# Nanobody substitutions against a Feifania hominis zinc-ribbon protein

The target was a zinc-ribbon domain-containing protein from Feifania hominis, and the site comprised two helical stretches and the loop between them. All structures and binding effects described here were computed, not measured.

Target sequence: MGLSGDIMNKVKKATETATQKVGELTESAKLNMEISAVESDINDLYRELGRAVYFAAKTSDSIFDPAELIGKIDGKTDRLVELKAQQDDRRGLKTCAACGKRTDAENEFCPACGKKLD

Starting nanobody: QVQLQESGGGLVQPGGSLRLSCSASGSTISNYDMGWYRQALGKQRELVANIFSAGVLIYIDSVKGRFTISRDNAKNMVYLQMNSLKPEDTAVYFCNAAPPGEYILYRDAAYWGQGTQVTVSS

Modelled complex:
């Protein structure tokens, strides 16, 4: 490898690193936006549940079955858990199996409990 | 201003079916909570069914499983499908439109139709 070959390899690595970082920031922003959208959906569903319960309480013979709304909230909550796990992965985080602390995925040991991380 | 006109009432035998329609004009109903109420002779007006702007449904116990409220925002219509009709369902049925968040507290500020008579005779 000559000097010009070494310079070209360094330029290629720097370019690839910059392109990867831009792509990672773009995907992280999309993920954050989707998380925010799902959180907003859950809050809207909570509001609708509260409105329906309040209406039923003020209307003496009414029947409100919350099962459909609860099912929607459960589905959105499951989706939110999936998205937050993807966010942790992109941020290089992992969860200590011993104590539940979220920590840098590159750590060999949990900074909270000292247990070896998987 | 929302103007409501009910139709589809009439005389029916017990066990029969009717479909009530409520045509709205003056404004889109897409942001309104819509409902059907009824008033039997000598009684106060009571809720039958409500459909929130978000699509959440509420029925009174005596009609749950027999009546279905629905809305078609594109046609500015609300419906009440009434199956397995009983004599105690006899009443004037009113369509109601209430703004979200005010429909419970400001019933007098809600919009009402003129009513349609439903008679279930044995």
């Amino acid at each position: 490898m000559g000097l010009s070959g070494d310079i070209m390899n360094k330029v290629k690595k720097a370019t690839e690193t910059a392109t990867q970082k831009v792509g990672e920031l773009t995907e992280s922003a999309k993920l954050n936006m989707e998380i925010s959208a799902v959180e907003s959906d859950i809050n809207d569903l909570y509001r609708e549940l509260g409105r329906a319960v309040y209406f039923a309480a003020k209307t003496s013979d009414s029947i409100f079955d919350p099962a459909e709304l609860i099912g929607k909230i459960d589905g959105k909550t499951d989706r939110l858990v999936e998205l937050k796990a993807q966010q942790d992965d992109r941020r290089g985080l992992k969860t200590c199996a011993a104590c539940g602390k979220r920590t840098d995925a590159e750590n060999e040991f949990c900074p909270a409990c000292g247990k070896k991380l998987d | 201003q929302v103007q409501l006109q009910e139709s589809g009432g009439g005389l029916v035998q017990p066990g029969g079916s009717l479909r009530l329609s409520c045509s709205a004009s003056g404004s889109t109903i897409s942001n309104y909570d819509m409902g059907w109420y009824r008033q039997a002779l000598g009684k106060q007006r009571e809720l039958v069914a409500n459909i929130f702007s978000a699509g959440v449904l509420i029925y009174i116990d005596s009609v749950k499983g027999r009546f279905t409220i629905s809305r078609d925002n594109a046609k500015n219509m609300v419906y009440l499908q009434m199956n397995s009709l009983k004599p105690e369902d006899t009443a004037v049925y009113f369509c109601n439109a209430a703004p979200p968040g005010e429909y419970i507290l400001y019933r007098d500020a809600a919009y009402w139709g003129q009513g349609t008579q439903v008679t279930v005779s044995s």

Numbering is sequential along each chain rather than by an antibody scheme. The binder's CDR2 lay against target A52, F55, F64 and L69, a nonpolar patch bordered by the charged E48 and R51. CDR3 reached target Y54, F55 and K58. Each candidate was made from the incumbent, the best design so far.

## CDR2 and the nonpolar patch

Candidate 1 made the substitution V56A in CDR2, where the valine had packed against target F64 and L69. Carrying it, the nanobody was predicted to bind more strongly than the starting design, and it became the incumbent. The alanine kept target F64 and met target E48 through packing and a backbone hydrogen bond. Binder F52 and S53 also gained contacts with that glutamate. The smaller side chain probably let CDR2 settle closer, although binder D33 now lay near the like charge of target E48.

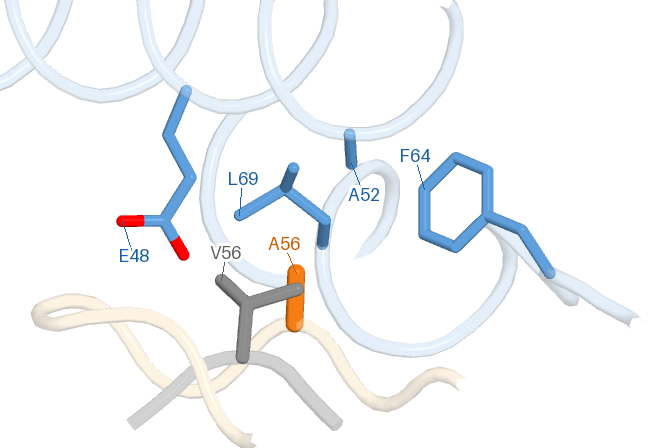
V56A is shown with target E48, A52, F64 and L69, with the old side chain gray, the new one orange and target residues blue. The close-ups each come from a single predicted structure, whose polar contacts are dashed; the description keeps to bonds found in a majority of the models.

Candidate 2 combined I58F and Y59I in CDR2. Binder I58 had rested on target A52, F55, A56 and F64, while Y59 shared a backbone hydrogen bond with target I63. The variant was modelled as a far worse binder than the incumbent and was dropped. It could not be placed reliably. The phenyl ring may have crowded the patch, but the substitutions were not tested separately.

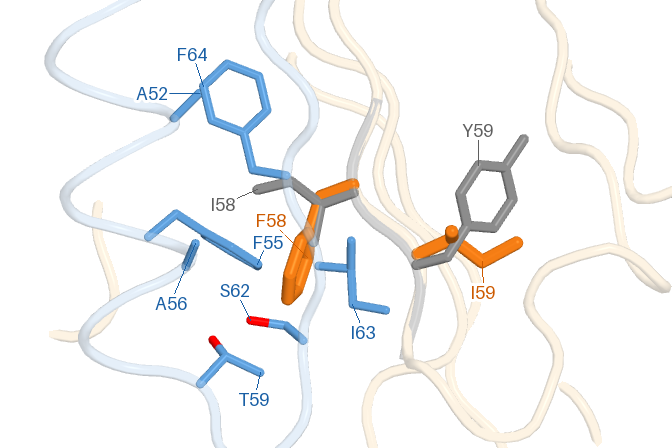
I58F and Y59I are laid onto the earlier pose beside target A52, F55, A56, T59, S62, I63 and F64.

Candidate 3 carried D33N, A54P and I58D. In CDR1, D33 had formed a salt bridge with target R51. In CDR2, the A54 backbone had hydrogen-bonded to target E48 and K72, and I58 had covered the nonpolar patch. After these substitutions, predicted binding was much looser, and the incumbent stayed. No dependable pose emerged. Burying a carboxylate, losing the salt bridge or constraining the backbone could each have been costly.

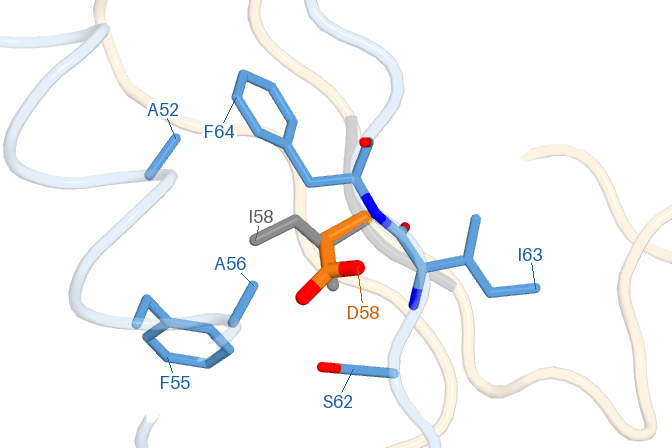
I58D is overlaid on the earlier pose with target A52, F55, A56, S62, I63 and F64.

## The helix face around target R51 and F55

Candidate 4 paired N50F in CDR2 with P100Q in CDR3. N50 had packed against target F55, and P100 had grazed target R51. With both, the nanobody was expected to bind much like the incumbent, which was retained. F50 still met target F55 and Q100 made fuller contact with target R51, without evident benefit.

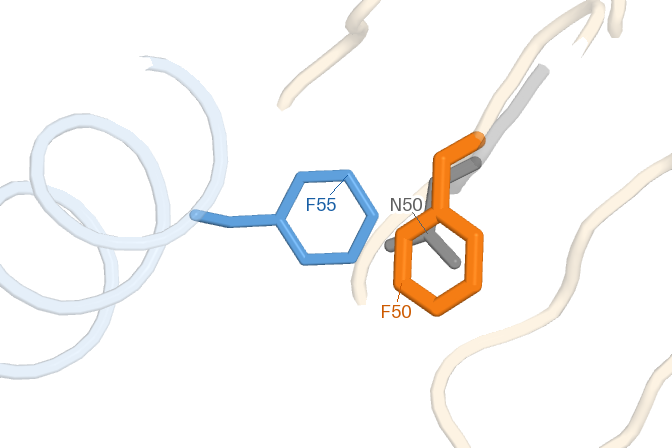
N50F is shown beside target F55.

Candidate 5 introduced I58W at the nonpolar patch, with G101D and Y106W in CDR3. G101 had brushed target R51, and Y106 had no consistent contact. This was a far poorer binder in the prediction and was discarded. Its placement was uncertain. As in candidate 2, an aromatic ring at binder position 58 may have been too bulky, though the CDR3 changes could have contributed.

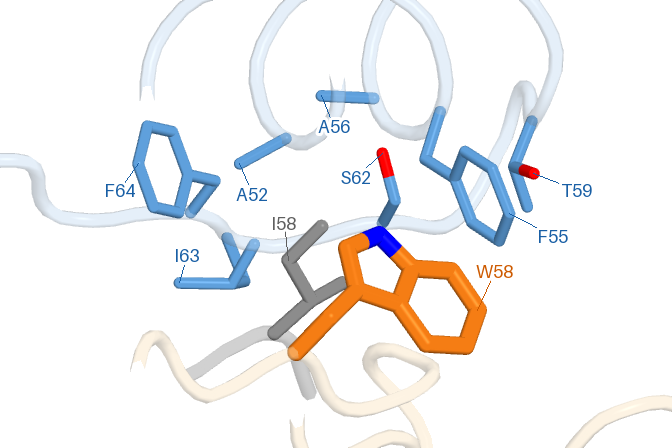
I58W appears with target A52, F55, A56, T59, S62, I63 and F64.

Candidate 6 combined D33I with F52I and S53E in CDR2. D33 had paired with target R51, F52 had spanned target E48, R51, A52 and F55, and S53 had hydrogen-bonded to target E48. Afterwards, computed binding was far weaker, so none was kept. The model gave no trustworthy arrangement. Plausible costs were the missing salt bridge, the lost aromatic surface and a new negative charge beside target E48.

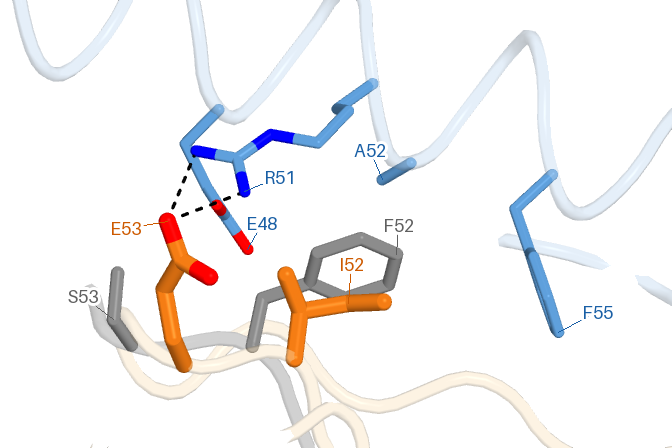
F52I and S53E are drawn with target E48, R51, A52 and F55.

Candidate 7 made F52Y and G55A in CDR2. F52 had lain across the helix face, and the G55 backbone had hydrogen-bonded to target E48. Carrying these, the nanobody was predicted to be much weaker than the incumbent and was set aside. With no reliable pose, contacts could not explain the loss. There may have been little room for the added hydroxyl or methyl group.

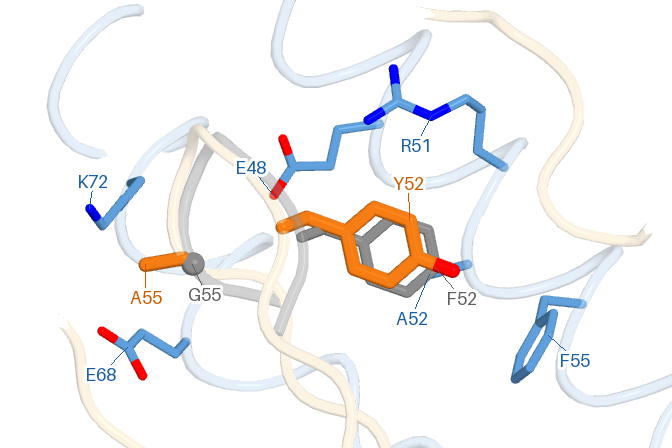
F52Y and G55A are shown with target E48, R51, A52, F55, E68 and K72.

Candidate 8 made P100A alone, at a CDR3 residue that had just reached target R51. The variant was modelled as about as good a binder as the incumbent and was not adopted. Alanine touched the arginine just as lightly, suggesting that the proline ring contributed little.

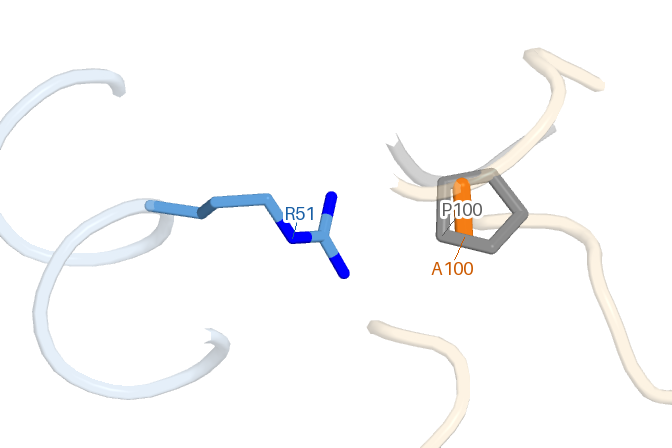
P100A appears beside target R51.

## CDR2 and CDR3 around the target loop

Candidate 9 carried G55S, I58L and G101S. G55 had bonded to target E48 through its backbone, I58 had sat on the nonpolar patch, and G101 had skimmed target R51. After these changes, binding was predicted to be looser, and the incumbent stood. S55 kept the hydrogen bond, while S101 had no stable contact. L58 retained target F55, A56 and F64 but exchanged target A52 for S62. Leucine's different branching may have fitted less well, though this candidate did not isolate it.

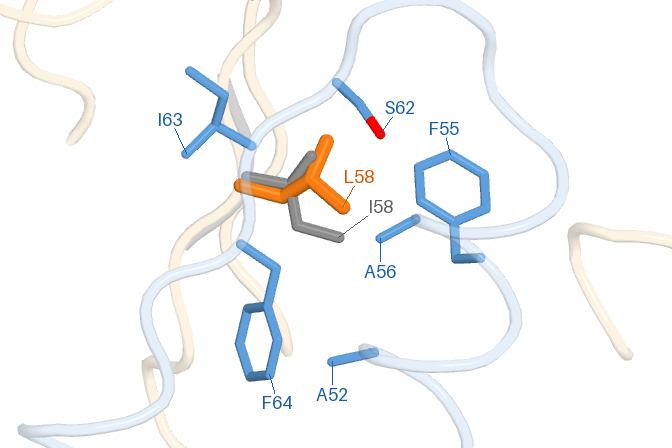
I58L is drawn with target A52, F55, A56, S62, I63 and F64.

Candidate 10 combined L57K and I58V in CDR2 with L105F in CDR3. L57 had lightly touched target I63, F64, D65 and E68, I58 had occupied the patch, and L105 had lacked a steady partner. With all three, the nanobody was a stronger predicted binder and became the incumbent. K57 kept the light contacts, V58 held target F55, A56 and F64, and F105 packed against target K58. Binder D61 also came near the like-charged target D61. The new CDR3 packing, a compact valine or a lysine near acidic residues could each have helped.

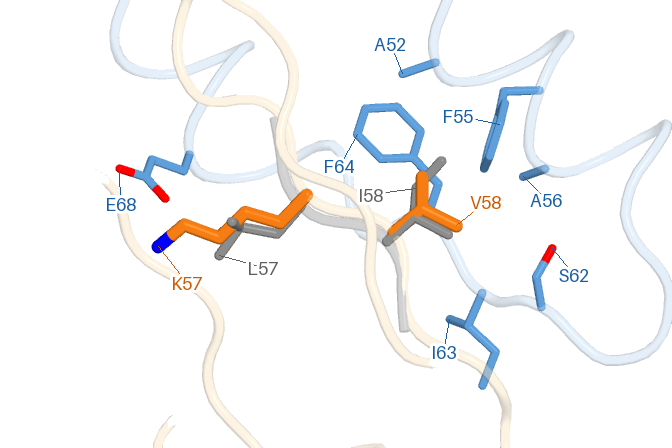
I58V and L57K appear with target A52, F55, A56, S62, I63, F64 and E68.

Candidate 11 made N50Q, lengthening a CDR2 side chain that had leaned on target F55. The variant was computed to bind about as well as the incumbent and was not kept. Glutamine made the same contact, so the extra methylene apparently added little.

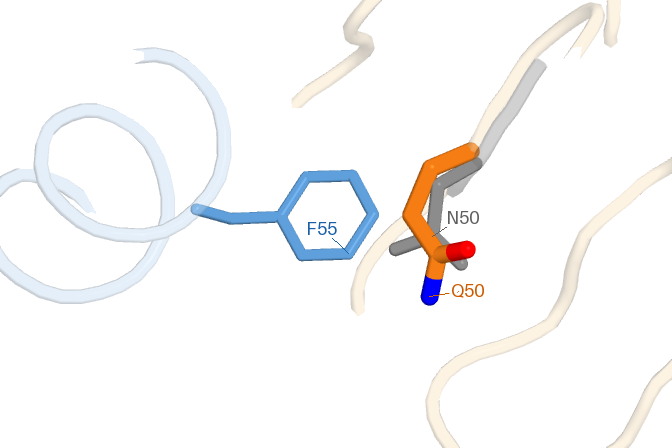
N50Q is shown next to target F55.

Candidate 12 made F105Y, where the CDR3 phenylalanine had packed against target K58. After the substitution, expected binding was about as before, and F105 stayed. The tyrosine had no persistent target contact, which suggested that this packing was not essential.

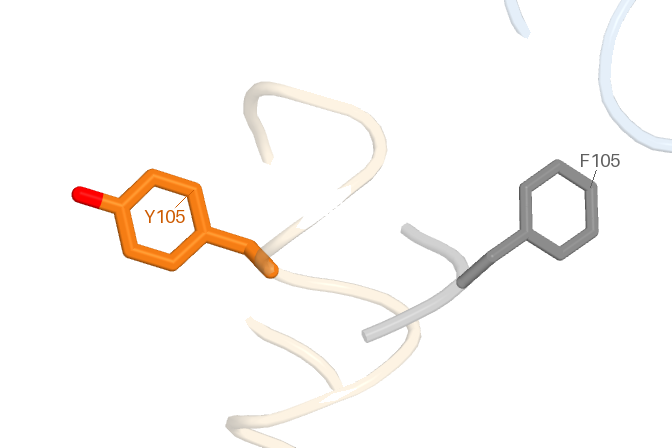
F105Y is shown with the old binder laid onto the new pose and no target residue near enough to draw.

## The surroundings of target E48 and R51

Candidate 13 made A54L in CDR2. The alanine had packed against target E48 and formed backbone hydrogen bonds to target E48 and K72. Carrying leucine, the nanobody was predicted to bind more strongly and became the incumbent. L54 preserved those interactions and extended to target D44 and L45, while binder A56 gained target L69. The longer side chain probably covered more of the helix without disturbing the backbone bonds.

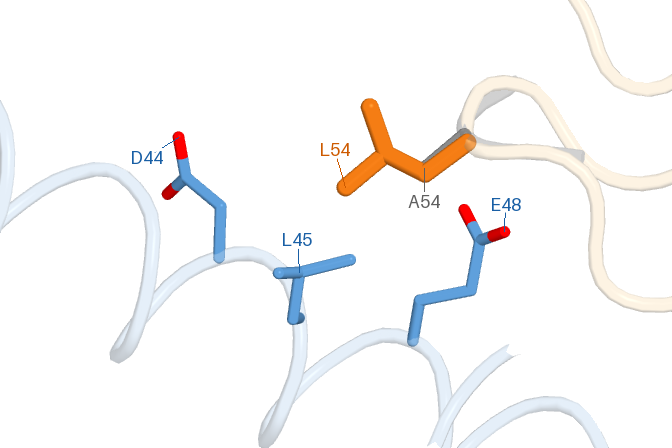
A54L is drawn with target D44, L45 and E48.

Candidate 14 paired N50V and S53P in CDR2. N50 had contacted target F55, and S53 had hydrogen-bonded to target E48 through both backbone and side chain. The variant was modelled as a better binder and replaced the incumbent. V50 still packed against target F55, whereas P53 lost the hydrogen bonds and only grazed target E48 and R51. The contacts did not explain the gain. Proline may have stiffened the loop, or valine may have better suited its aromatic neighbor.

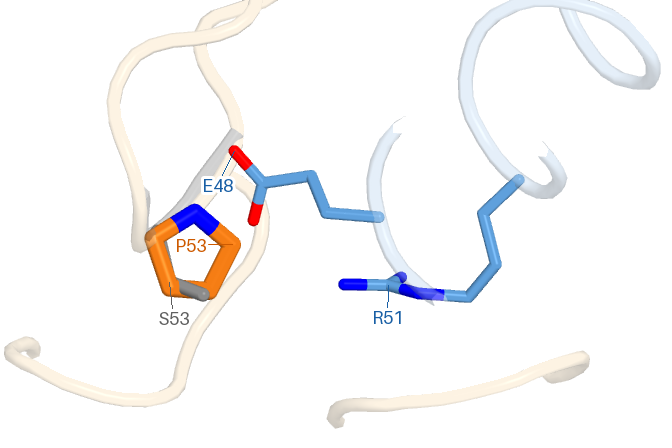
S53P appears beside target E48 and R51.

Candidate 15 made G55S and G101S, at the glycines that had bonded to target E48 and brushed target R51, respectively. Afterwards, predicted binding was essentially unchanged, and the glycines were retained. Both serines preserved those contacts. This pointed to I58L as the likely liability in candidate 9, although the surrounding sequence had since changed.

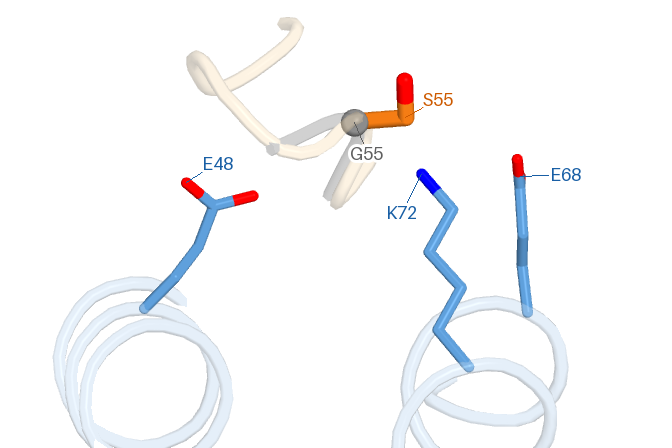
G55S is shown with target E48, E68 and K72.

Candidate 16 combined A56V in CDR2 with I104L in CDR3. Binder A56 had packed against target E48, F64 and L69, with a backbone bond to the glutamate, and I104 had rested on target F55. With this pair, the nanobody was computed to be far weaker than the incumbent and was dropped. Both positions kept their partners, but binder V58 lost target A56 and framework K64 lost target I63. Valine may have displaced CDR2, consistent with candidate 1, though I104L could have shared responsibility.

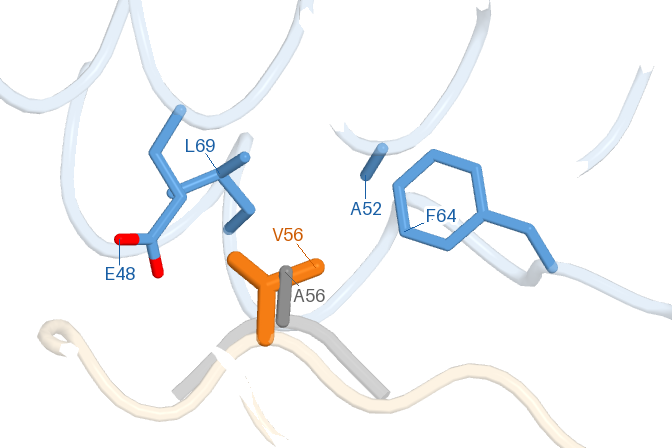
A56V is drawn with target E48, A52, F64 and L69.

Candidate 17 made G101P in CDR3, where glycine had made marginal contact with target R51. The variant roughly matched the incumbent in predicted binding and was not adopted. Binder P101 and P100 both packed against the arginine, again suggesting that extra contact there was worth little.

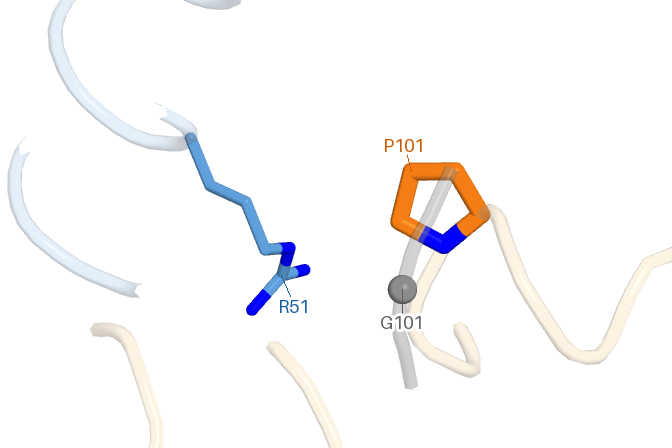
G101P appears next to target R51.

## The assembled interface

Candidate 14 was the best design overall, carrying N50V, S53P, A54L, V56A, L57K, I58V and L105F. It was predicted to bind far better than the starting nanobody, and its interface was modelled with confidence.

Final sequence: QVQLQESGGGLVQPGGSLRLSCSASGSTISNYDMGWYRQALGKQRELVAVIFPLGAKVYIDSVKGRFTISRDNAKNMVYLQMNSLKPEDTAVYFCNAAPPGEYIFYRDAAYWGQGTQVTVSS

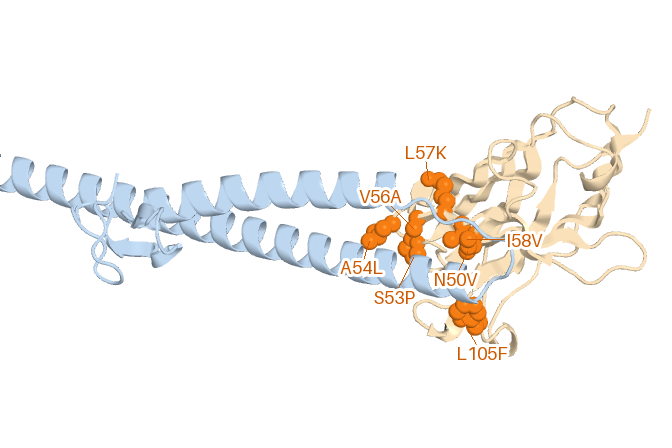
The final complex shows the target in pale blue, the binder in pale orange and side chains that differ from the start as orange spheres.

The predictions favored a closely fitted CDR2. That meant leucine at binder position 54 reaching target D44 and L45, a small alanine at 56, and backbone hydrogen bonds from positions 54 to 56 to target E48. Binder position 58 appeared to suit a beta-branched valine or isoleucine against target F55, A56 and F64. Binder V50, P53, F105 and K57, which ended in a salt bridge with target E68, were favored only as parts of combinations.

Every incumbent also kept binder F52 across the helix, the D33 salt bridge to target R51, and backbone pairing of binder Y59 and D61 with the target loop, though none was tested alone. Binder positions 50, 100 and 101 tolerated varied side chains, and 105 accepted tyrosine.

The predictions favored avoiding valine at binder position 56. Less certainly, because the evidence came from combined substitutions, they also argued against aromatic residues, aspartate or leucine at 58, replacing D33 or F52, and adding negative charge beside target E48.